# Tuning a nanobody against a Bacteroidota rhodanese domain protein

Target, a rhodanese domain-containing protein: MKELFYNNGFISGKIRSFTCGEVLNLCKAGVVLVDIREDYMNTHKAFDLPNVVSLPKSKIEQAIIPLDKKGYYILADASGLHTAPILNILSQMGYENIGGLSGGLVEWEREQMPVIVNPKEKLSGSCMCQIKYRDA

Starting nanobody: EVQLVESGGGLVQPGGSLRLSCAASGFTVNNYIMSWVRQAPGKGLEWVSYILAYTDTTNYADSVKGRFTISRDNSKNTLYLQMNSLRAEDTASYYCARLARYPGEKPVWGQGTLVTVSS

The two are predicted to dock like this:
């Protein structure tokens, strides 16, 4: 994991950043995507990746972080504008293997990367209702 | 309804072993990052271990690495924490957690199970 993570991405300022294609491959290999969007913002679409954690930036700023400091994380927001300040906060807390998705969900969609539409509807369904949502 | 129910805690001597179980209902354990978190008496929460969705990739806190093993049985929809070589400092309430995956989704916590390591 360490070699794979650090052989990808680019440095922008002090922060390691990744393209959408790099994020897709890294997250398929076990890197965790951390979606820092607030619950009330643009919640009808989400990243369709195997390991995603929804952790709003306000919780990170309050140090409410249920993540291991040695794990491998890529932060993502709506447009890429807010990841660098949050990455700096995490780095100061001792998070070692962190980076950001360049361009956020906007660029993710522009590059036709996997997206889940209306994830709240899929999560609120009982077991029988989930088959119905597969076809919509 | 989404629920997590921990079991398997108890009193054990130093050097002993325990296996904690976390029975999940209302969701598929394999679809989420699942975690064990502990709280020693009078202290804050300490992350212990997690297991990634869809794979057997695991991570551990340095304090438990080599002694504890997180695992998942998808046929029983159950998460486990095998704790070996227990020490007094492992005394804590142990919680199973499902991390939030999507915006607007809240983390799910169990009620906890107490582990006491004492001679």
């Amino acid at each position: 994991m360490k070699e794979l993570f650090y052989n990808n991405g680019f440095i922008s300022g002090k922060i390691r950043s990744f393209t959408c294609g790099e994020v897709l491959n890294l997250c398929k290999a076990g890197v965790v995507l951390v979606d820092i969007r607030e619950d009330y913002m643009n919640t009808h679409k989400a990243f369709d990746l195997p390991n995603v954690v929804s952790l709003p930036k306000s919780k990170i700023e309050q140090a409410i972080i249920p993540l291991d400091k040695k794990g491998y994380y890529i932060l993502a927001d709506a447009s890429g504008l807010h990841t660098a300040p949050i990455l700096n906060i995490l780095s100061q807390m001792g998070y070692e293997n962190i980076g950001g998705l360049s361009g956020g969900l906007v660029e993710w969609e522009r590059e036709q990367m996997p997206v889940i539409v209306n994830p709240k509807e899929k999560l609120s369904g009982s077991c029988m209702c989930q088959i119905k949502y597969r076809d919509a | 309804e989404v629920q997590l129910v921990e079991s398997g805690g108890g009193l054990v001597q130093p050097g002993g072993s325990l296996r904690l179980s976390c029975a999940a209902s209302g969701f598929t354990v394999n679809n989420y990052i699942m975690s064990w978190v502990r709280q020693a008496p009078g202290k804050g929460l300490e992350w212990v271990s997690y297991i990634l969705a869809y794979t057997d990739t695991t991570n551990y806190a340095d304090s438990v690495k080599g002694r504890f093993t997180i695992s998942r049985d998808n046929s029983k929809n159950t998460l486990y924490l095998q704790m070996n070589s227990l020490r007094a400092e492992d005394t804590a309430s142990y919680y199973c957690a499902r991390l939030a995956r999507y915006p607007g989704e809240k983390p799910v916590w169990g009620q906890g199970t107490l582990v006491t390591v004492s001679s």

The site spans the target's Asn51–Ser54 strand, neighbouring Val32 and the surrounding loops. The binder's CDR1 and CDR2 meet target Asn51, its CDR3 pairs backbone to backbone with target Ser54, and its framework reaches target Asp68 and Lys70.

Numbering is sequential along each chain, and every swap is in the binder. All structures and effects on binding are computed, not measured.

## G104Y

Does the G104Y mutant lose affinity for the target?

Prediction: No, affinity is about preserved.

Binder Gly104 hydrogen-bonds through its backbone to target Asp39, whereas tyrosine rests against target Asn118. The binder shifts and lets go of target Pro119 and Leu123, so gains and losses may cancel. The starting design stays.

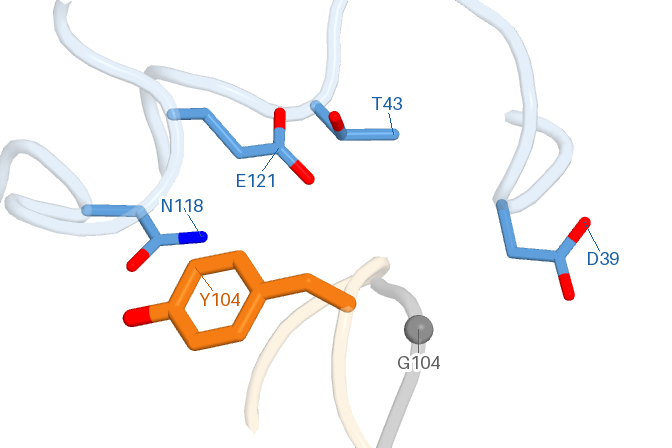
G104Y near target Asp39, Thr43, Asn118 and Glu121, with the old residue gray, the new one orange and the target's residues blue. Here and below, any dashes link polar atoms that lie close in one sampled model; a bond that most other predictions lack is treated as absent in the text.

## Y50F

What happens to binding when the binder carries Y50F?

Prediction: It probably improves greatly.

Binder Tyr50, in CDR2, only grazes the target; phenylalanine lies against target Leu67 and Asp68. The binder resettles, giving up some contacts but bringing its Ser35 and Val37 onto target Pro66. Dropping the hydroxyl may ease the approach to this partly nonpolar loop. Y50F is carried forward.

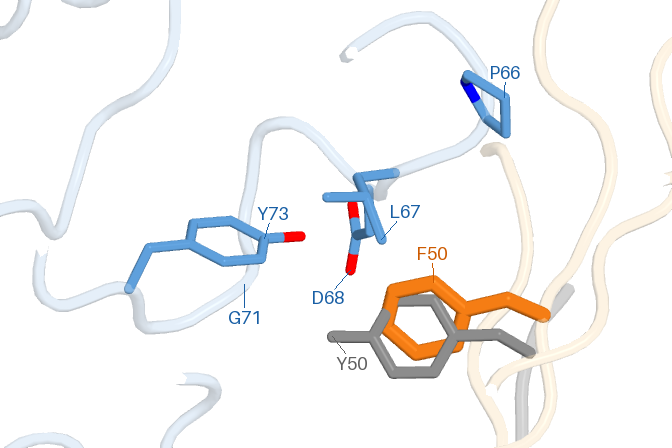
Y50F beside target Pro66, Leu67 and Asp68.

## F50S/G104N

Does F50S/G104N make a better or a worse binder?

Prediction: A better binder.

The small Ser50 only brushes target Pro66 and Leu67, so the ring it replaces appears dispensable. Binder Asn104 meets target Asp39 and Thr43, polar neighbours that could suit an amide, where glycine had little contact. Neither swap can be credited alone, and both are kept.

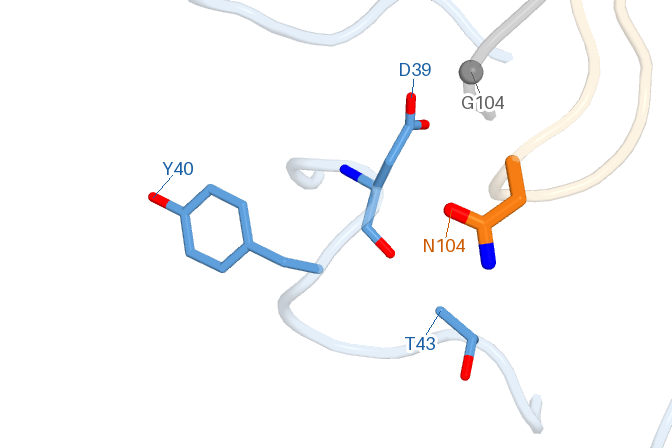
G104N beside target Asp39, Tyr40 and Thr43.

## A53G

Is A53G a downgrade from the best design so far?

Prediction: Yes, a downgrade.

The backbone hydrogen bond to target Asn51 survives, but the binder moves and its Asn104 leaves target Asp39. Glycine's flexibility may loosen CDR2. Alanine stays.

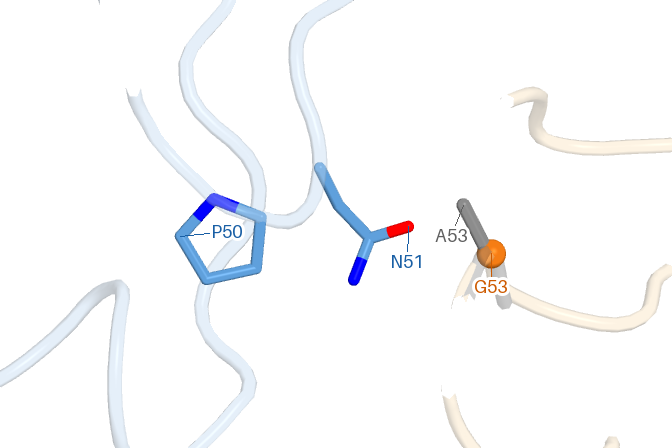
A53G beside target Pro50 and Asn51.

## I33L

Would I33L give a stronger or weaker binder?

Prediction: Much weaker.

This CDR1 position keeps target Val32 but trades Asn51 for Leu67. The pose changes, and CDR3 loses packing against target Ser54 and Asp39. Moving one side-chain branch apparently disturbs the fit elsewhere, and the mutant is set aside.

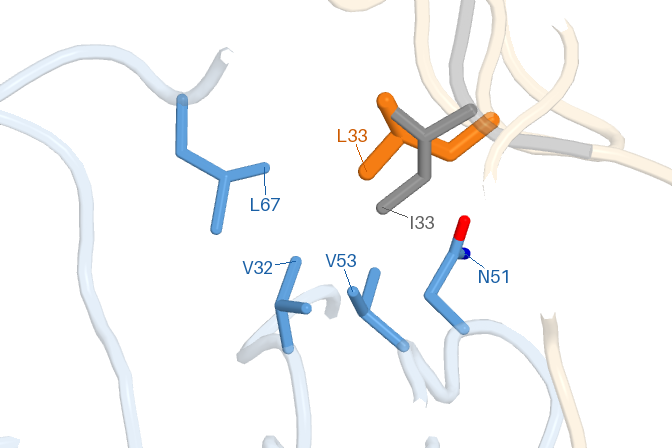
I33L among target Val32, Asn51, Val53 and Leu67.

## I33L/N104G/P107T

Does the I33L/N104G/P107T mutant lose affinity?

Prediction: No, it is expected to gain affinity.

Binder Leu33 again trades target Asn51 for Leu67, but now the pose holds. Restored Gly104 replaces asparagine's packing with a backbone hydrogen bond to target Asp39. Binder Thr107 reaches target Pro66, where proline had no lasting contact. Since I33L alone hurts, one or both CDR3 swaps seem to accommodate or outweigh it. All three are carried forward.

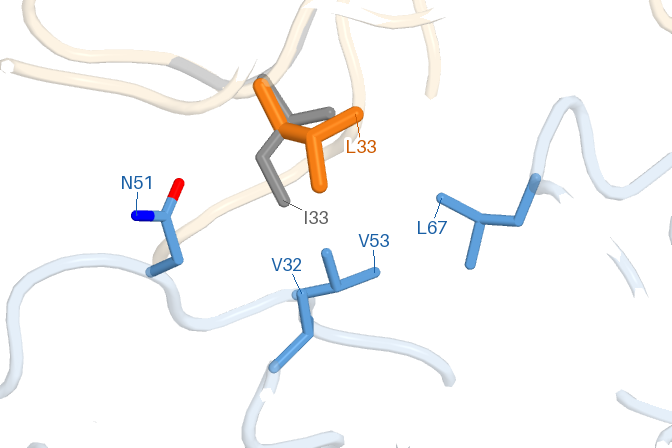
I33L in the triple mutant, among target Val32, Asn51, Val53 and Leu67.

## L99V/A100Y/P103H

How does binding respond to L99V/A100Y/P103H?

Prediction: It probably deteriorates sharply.

Before the swaps, binder Leu99 covers target Val53, Pro66 and Leu67, Ala100 pairs with target Ser54, and Pro103 touches target Thr43. The mutant cannot be placed reliably, so lost nonpolar packing and crowding by the larger rings are only possible explanations.

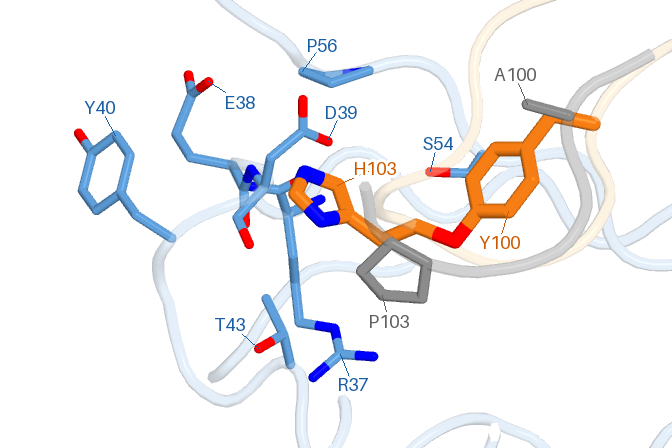
P103H and A100Y laid onto the earlier pose, near target Asp39, Thr43 and Ser54.

## R101Y/P103T

Is the binder better or worse with R101Y/P103T?

Prediction: Far worse.

Binder Arg101 hydrogen-bonds to the target backbone at Leu49 and Pro50, an arrangement tyrosine is unlikely to reproduce. Threonine also replaces the rigid proline against target Thr43. Either could matter, but no dependable pose emerges to separate them.

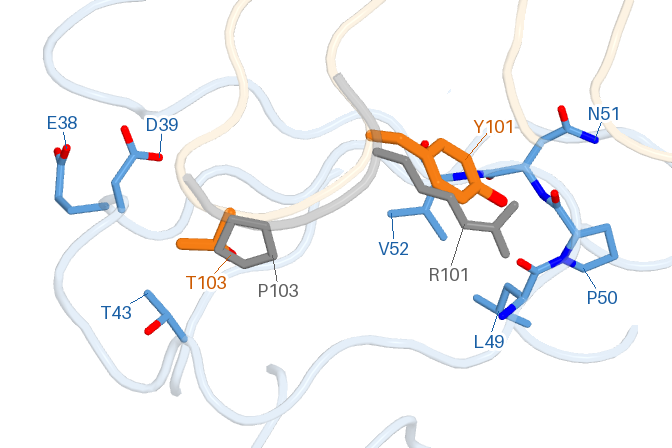
R101Y and P103T laid onto the earlier pose, near target Thr43, Leu49, Pro50 and Val52.

## A53M/R101K

Should A53M/R101K count as a downgrade?

Prediction: Yes, a large one.

In a shifted pose, binder Met53 leans on target Pro50 and Asn51 but lacks alanine's backbone hydrogen bond. Binder Lys101 keeps arginine's charge yet loses its bonds to the target backbone. Charge alone may be insufficient, though methionine could share the blame.

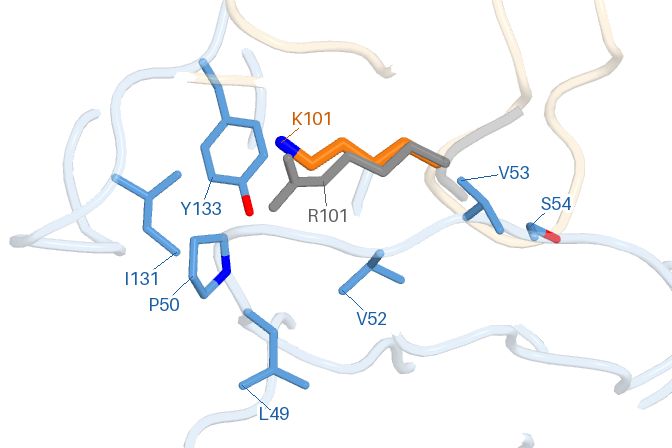
R101K near target Leu49, Pro50, Val52, Val53 and Ser54.

## A53R/R101L/Y102F

With A53R/R101L/Y102F, is binding stronger or weaker?

Prediction: Much weaker.

Binder Arg53 gains a salt bridge to target Asp48, and Phe102 settles among target residues including Ala46 and Ile116. However, binder Leu101 cannot make arginine's hydrogen bonds, and the displaced CDR1 loses packing on target Val32, Pro66 and Leu67. The new contacts apparently fail to repay these losses.

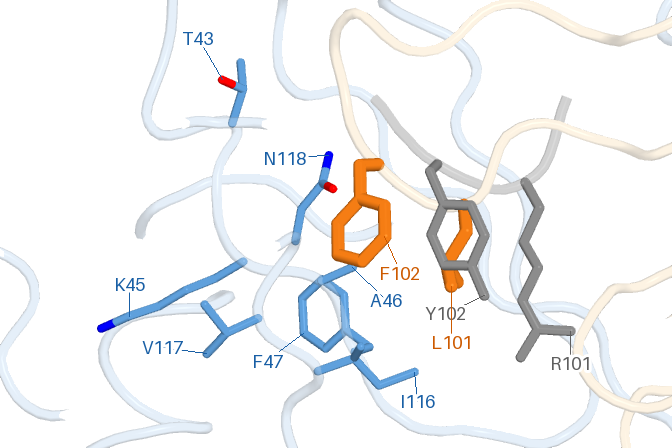
Y102F and R101L near target Lys45, Ala46, Ile116, Val117 and Asn118.

## A53H

Does A53H cost affinity?

Prediction: Yes, a large loss is expected.

Histidine keeps the backbone hydrogen bond to target Asn51, while binder Leu52 parts from target Gly30. So small a change in contacts leaves the size of the drop unexplained.

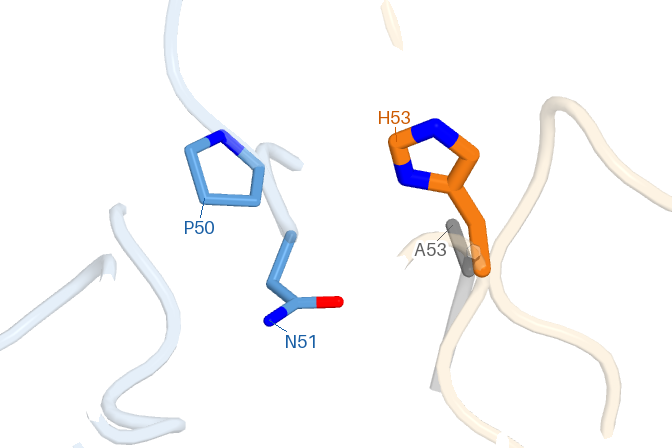
A53H beside target Pro50 and Asn51.

## Y102R

What happens to binding with Y102R?

Prediction: It probably stays level.

Binder Tyr102 touches target Ile116 and Pro119; arginine retains only the latter. Its long aliphatic stem may partly stand in for the ring. The best design so far keeps tyrosine.

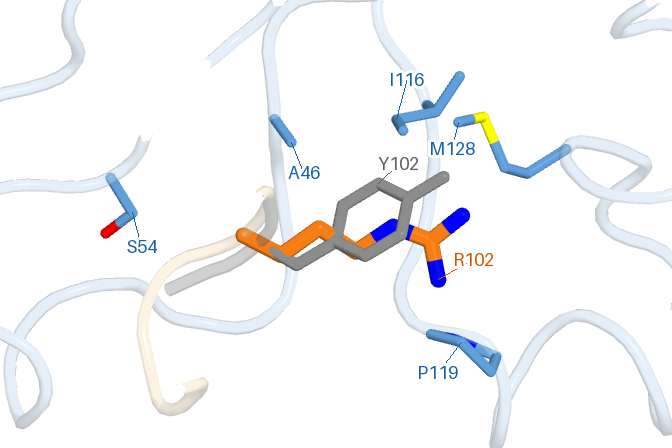
Y102R near target Ala46, Ile116 and Pro119.

## S35Y/L99Y

Would you judge S35Y/L99Y a better or a worse binder?

Prediction: A far worse binder.

Both tyrosines reach target Pro66, but serine's hydrogen bond to its backbone disappears, as does leucine's contact with target Leu67. The binder shifts, pulling its Leu33 off target Val32 and Leu67. Two rings may be too bulky for this patch.

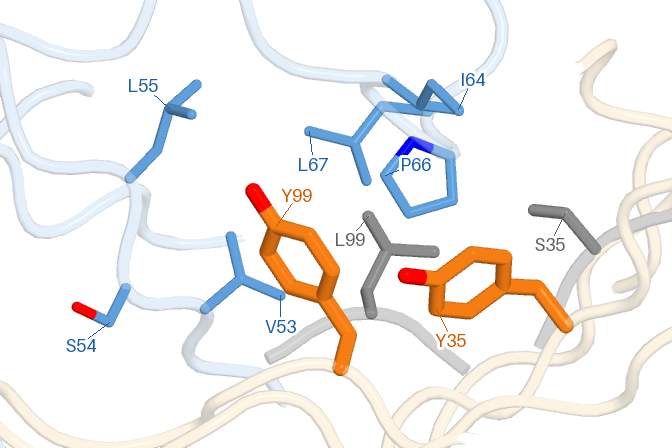
L99Y and S35Y around target Val53, Pro66 and Leu67.

## G26Q

Is G26Q a step down from the best design so far?

Prediction: No, essentially a lateral move.

Neither residue at this CDR1 position engages the target consistently, which likely explains the indifference. Glycine stays.

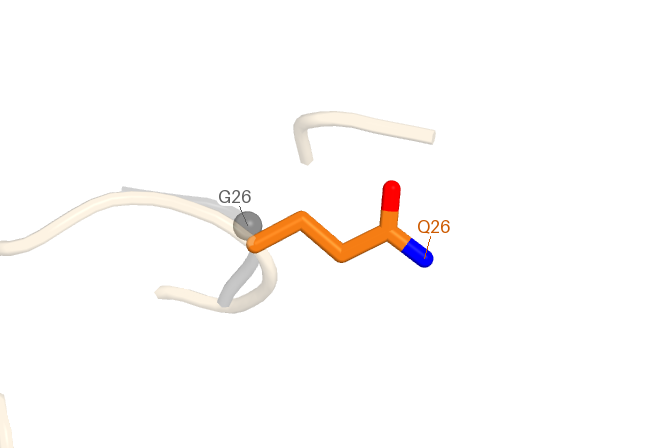
G26Q, with no target residue close enough to draw.

## Y54L/Y102G

Would Y54L/Y102G bind more strongly or more weakly?

Prediction: Much more weakly.

Binder Leu54 preserves tyrosine's contact with target Pro50, but Gly102 has no side chain to reach target Ile116 and Pro119. The binder moves, and its Ser35 releases target Pro66. Glycine seems the likelier cause, although neither swap is tested alone.

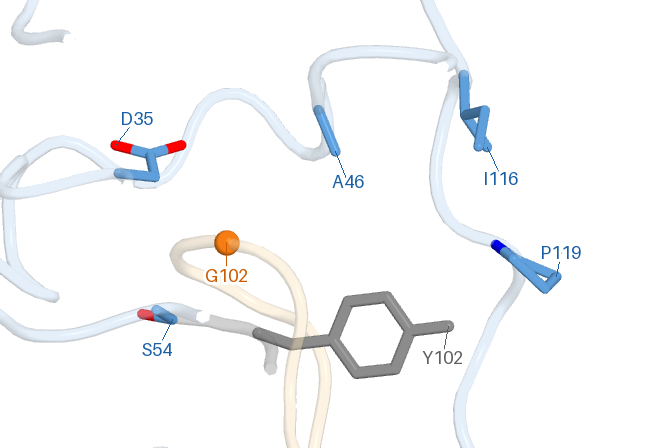
Y102G near target Asp35, Ser54, Ile116 and Pro119.

## L99D

Does the L99D mutant lose affinity?

Prediction: Yes, modelled affinity falls steeply.

Binder Leu99 sits against nonpolar target Val53, Pro66 and Leu67. The mutant yields no trustworthy pose, plausibly because burying aspartate's charge there would strip away its water with little in return.

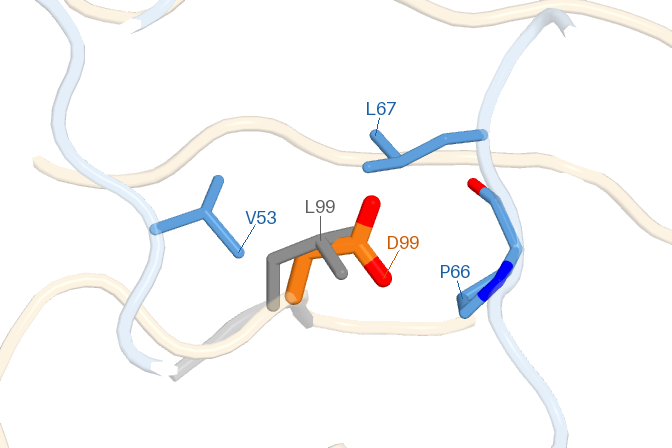
L99D laid onto the earlier pose, beside target Val53, Pro66 and Leu67.

## The resulting design

The best design overall comes from the I33L/N104G/P107T step. It differs from the start by I33L/Y50S/P107T, has a confidently modelled interface and is predicted to bind far better.

Final nanobody: EVQLVESGGGLVQPGGSLRLSCAASGFTVNNYLMSWVRQAPGKGLEWVSSILAYTDTTNYADSVKGRFTISRDNSKNTLYLQMNSLRAEDTASYYCARLARYPGEKTVWGQGTLVTVSS

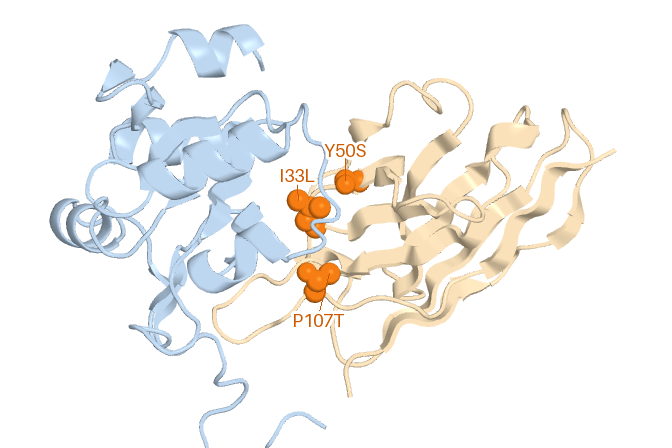
The final complex, with the target pale blue, the binder pale orange and side chains that differ from the start as orange spheres.

## What this target wants

The predictions favor nonpolar cover over target Val32, Val53, Pro66 and Leu67. Binder Leu33 and Leu99 supply it with framework Val37, Trp47 and Trp109, while binder Ser35 and Thr107 also meet target Pro66. Leucine at binder position 33 is favored only alongside N104G/P107T. At binder position 50, phenylalanine beats tyrosine, and serine does better still when introduced with G104N.

Along the target's Leu49–Ser54 stretch, the favored binder hydrogen-bonds through the backbones of its Ala53 and Ala100 and the side chain of its Arg101. Every mutant replacing that arginine fares much worse, though each carries other swaps. Binder position 102 accepts tyrosine or arginine, both long enough to reach target Pro119, and position 104 is fairly tolerant.

The predictions argue against aspartate at binder position 99, paired tyrosines at 35 and 99, glycine or bulky residues at 53 and, less certainly, glycine at 102.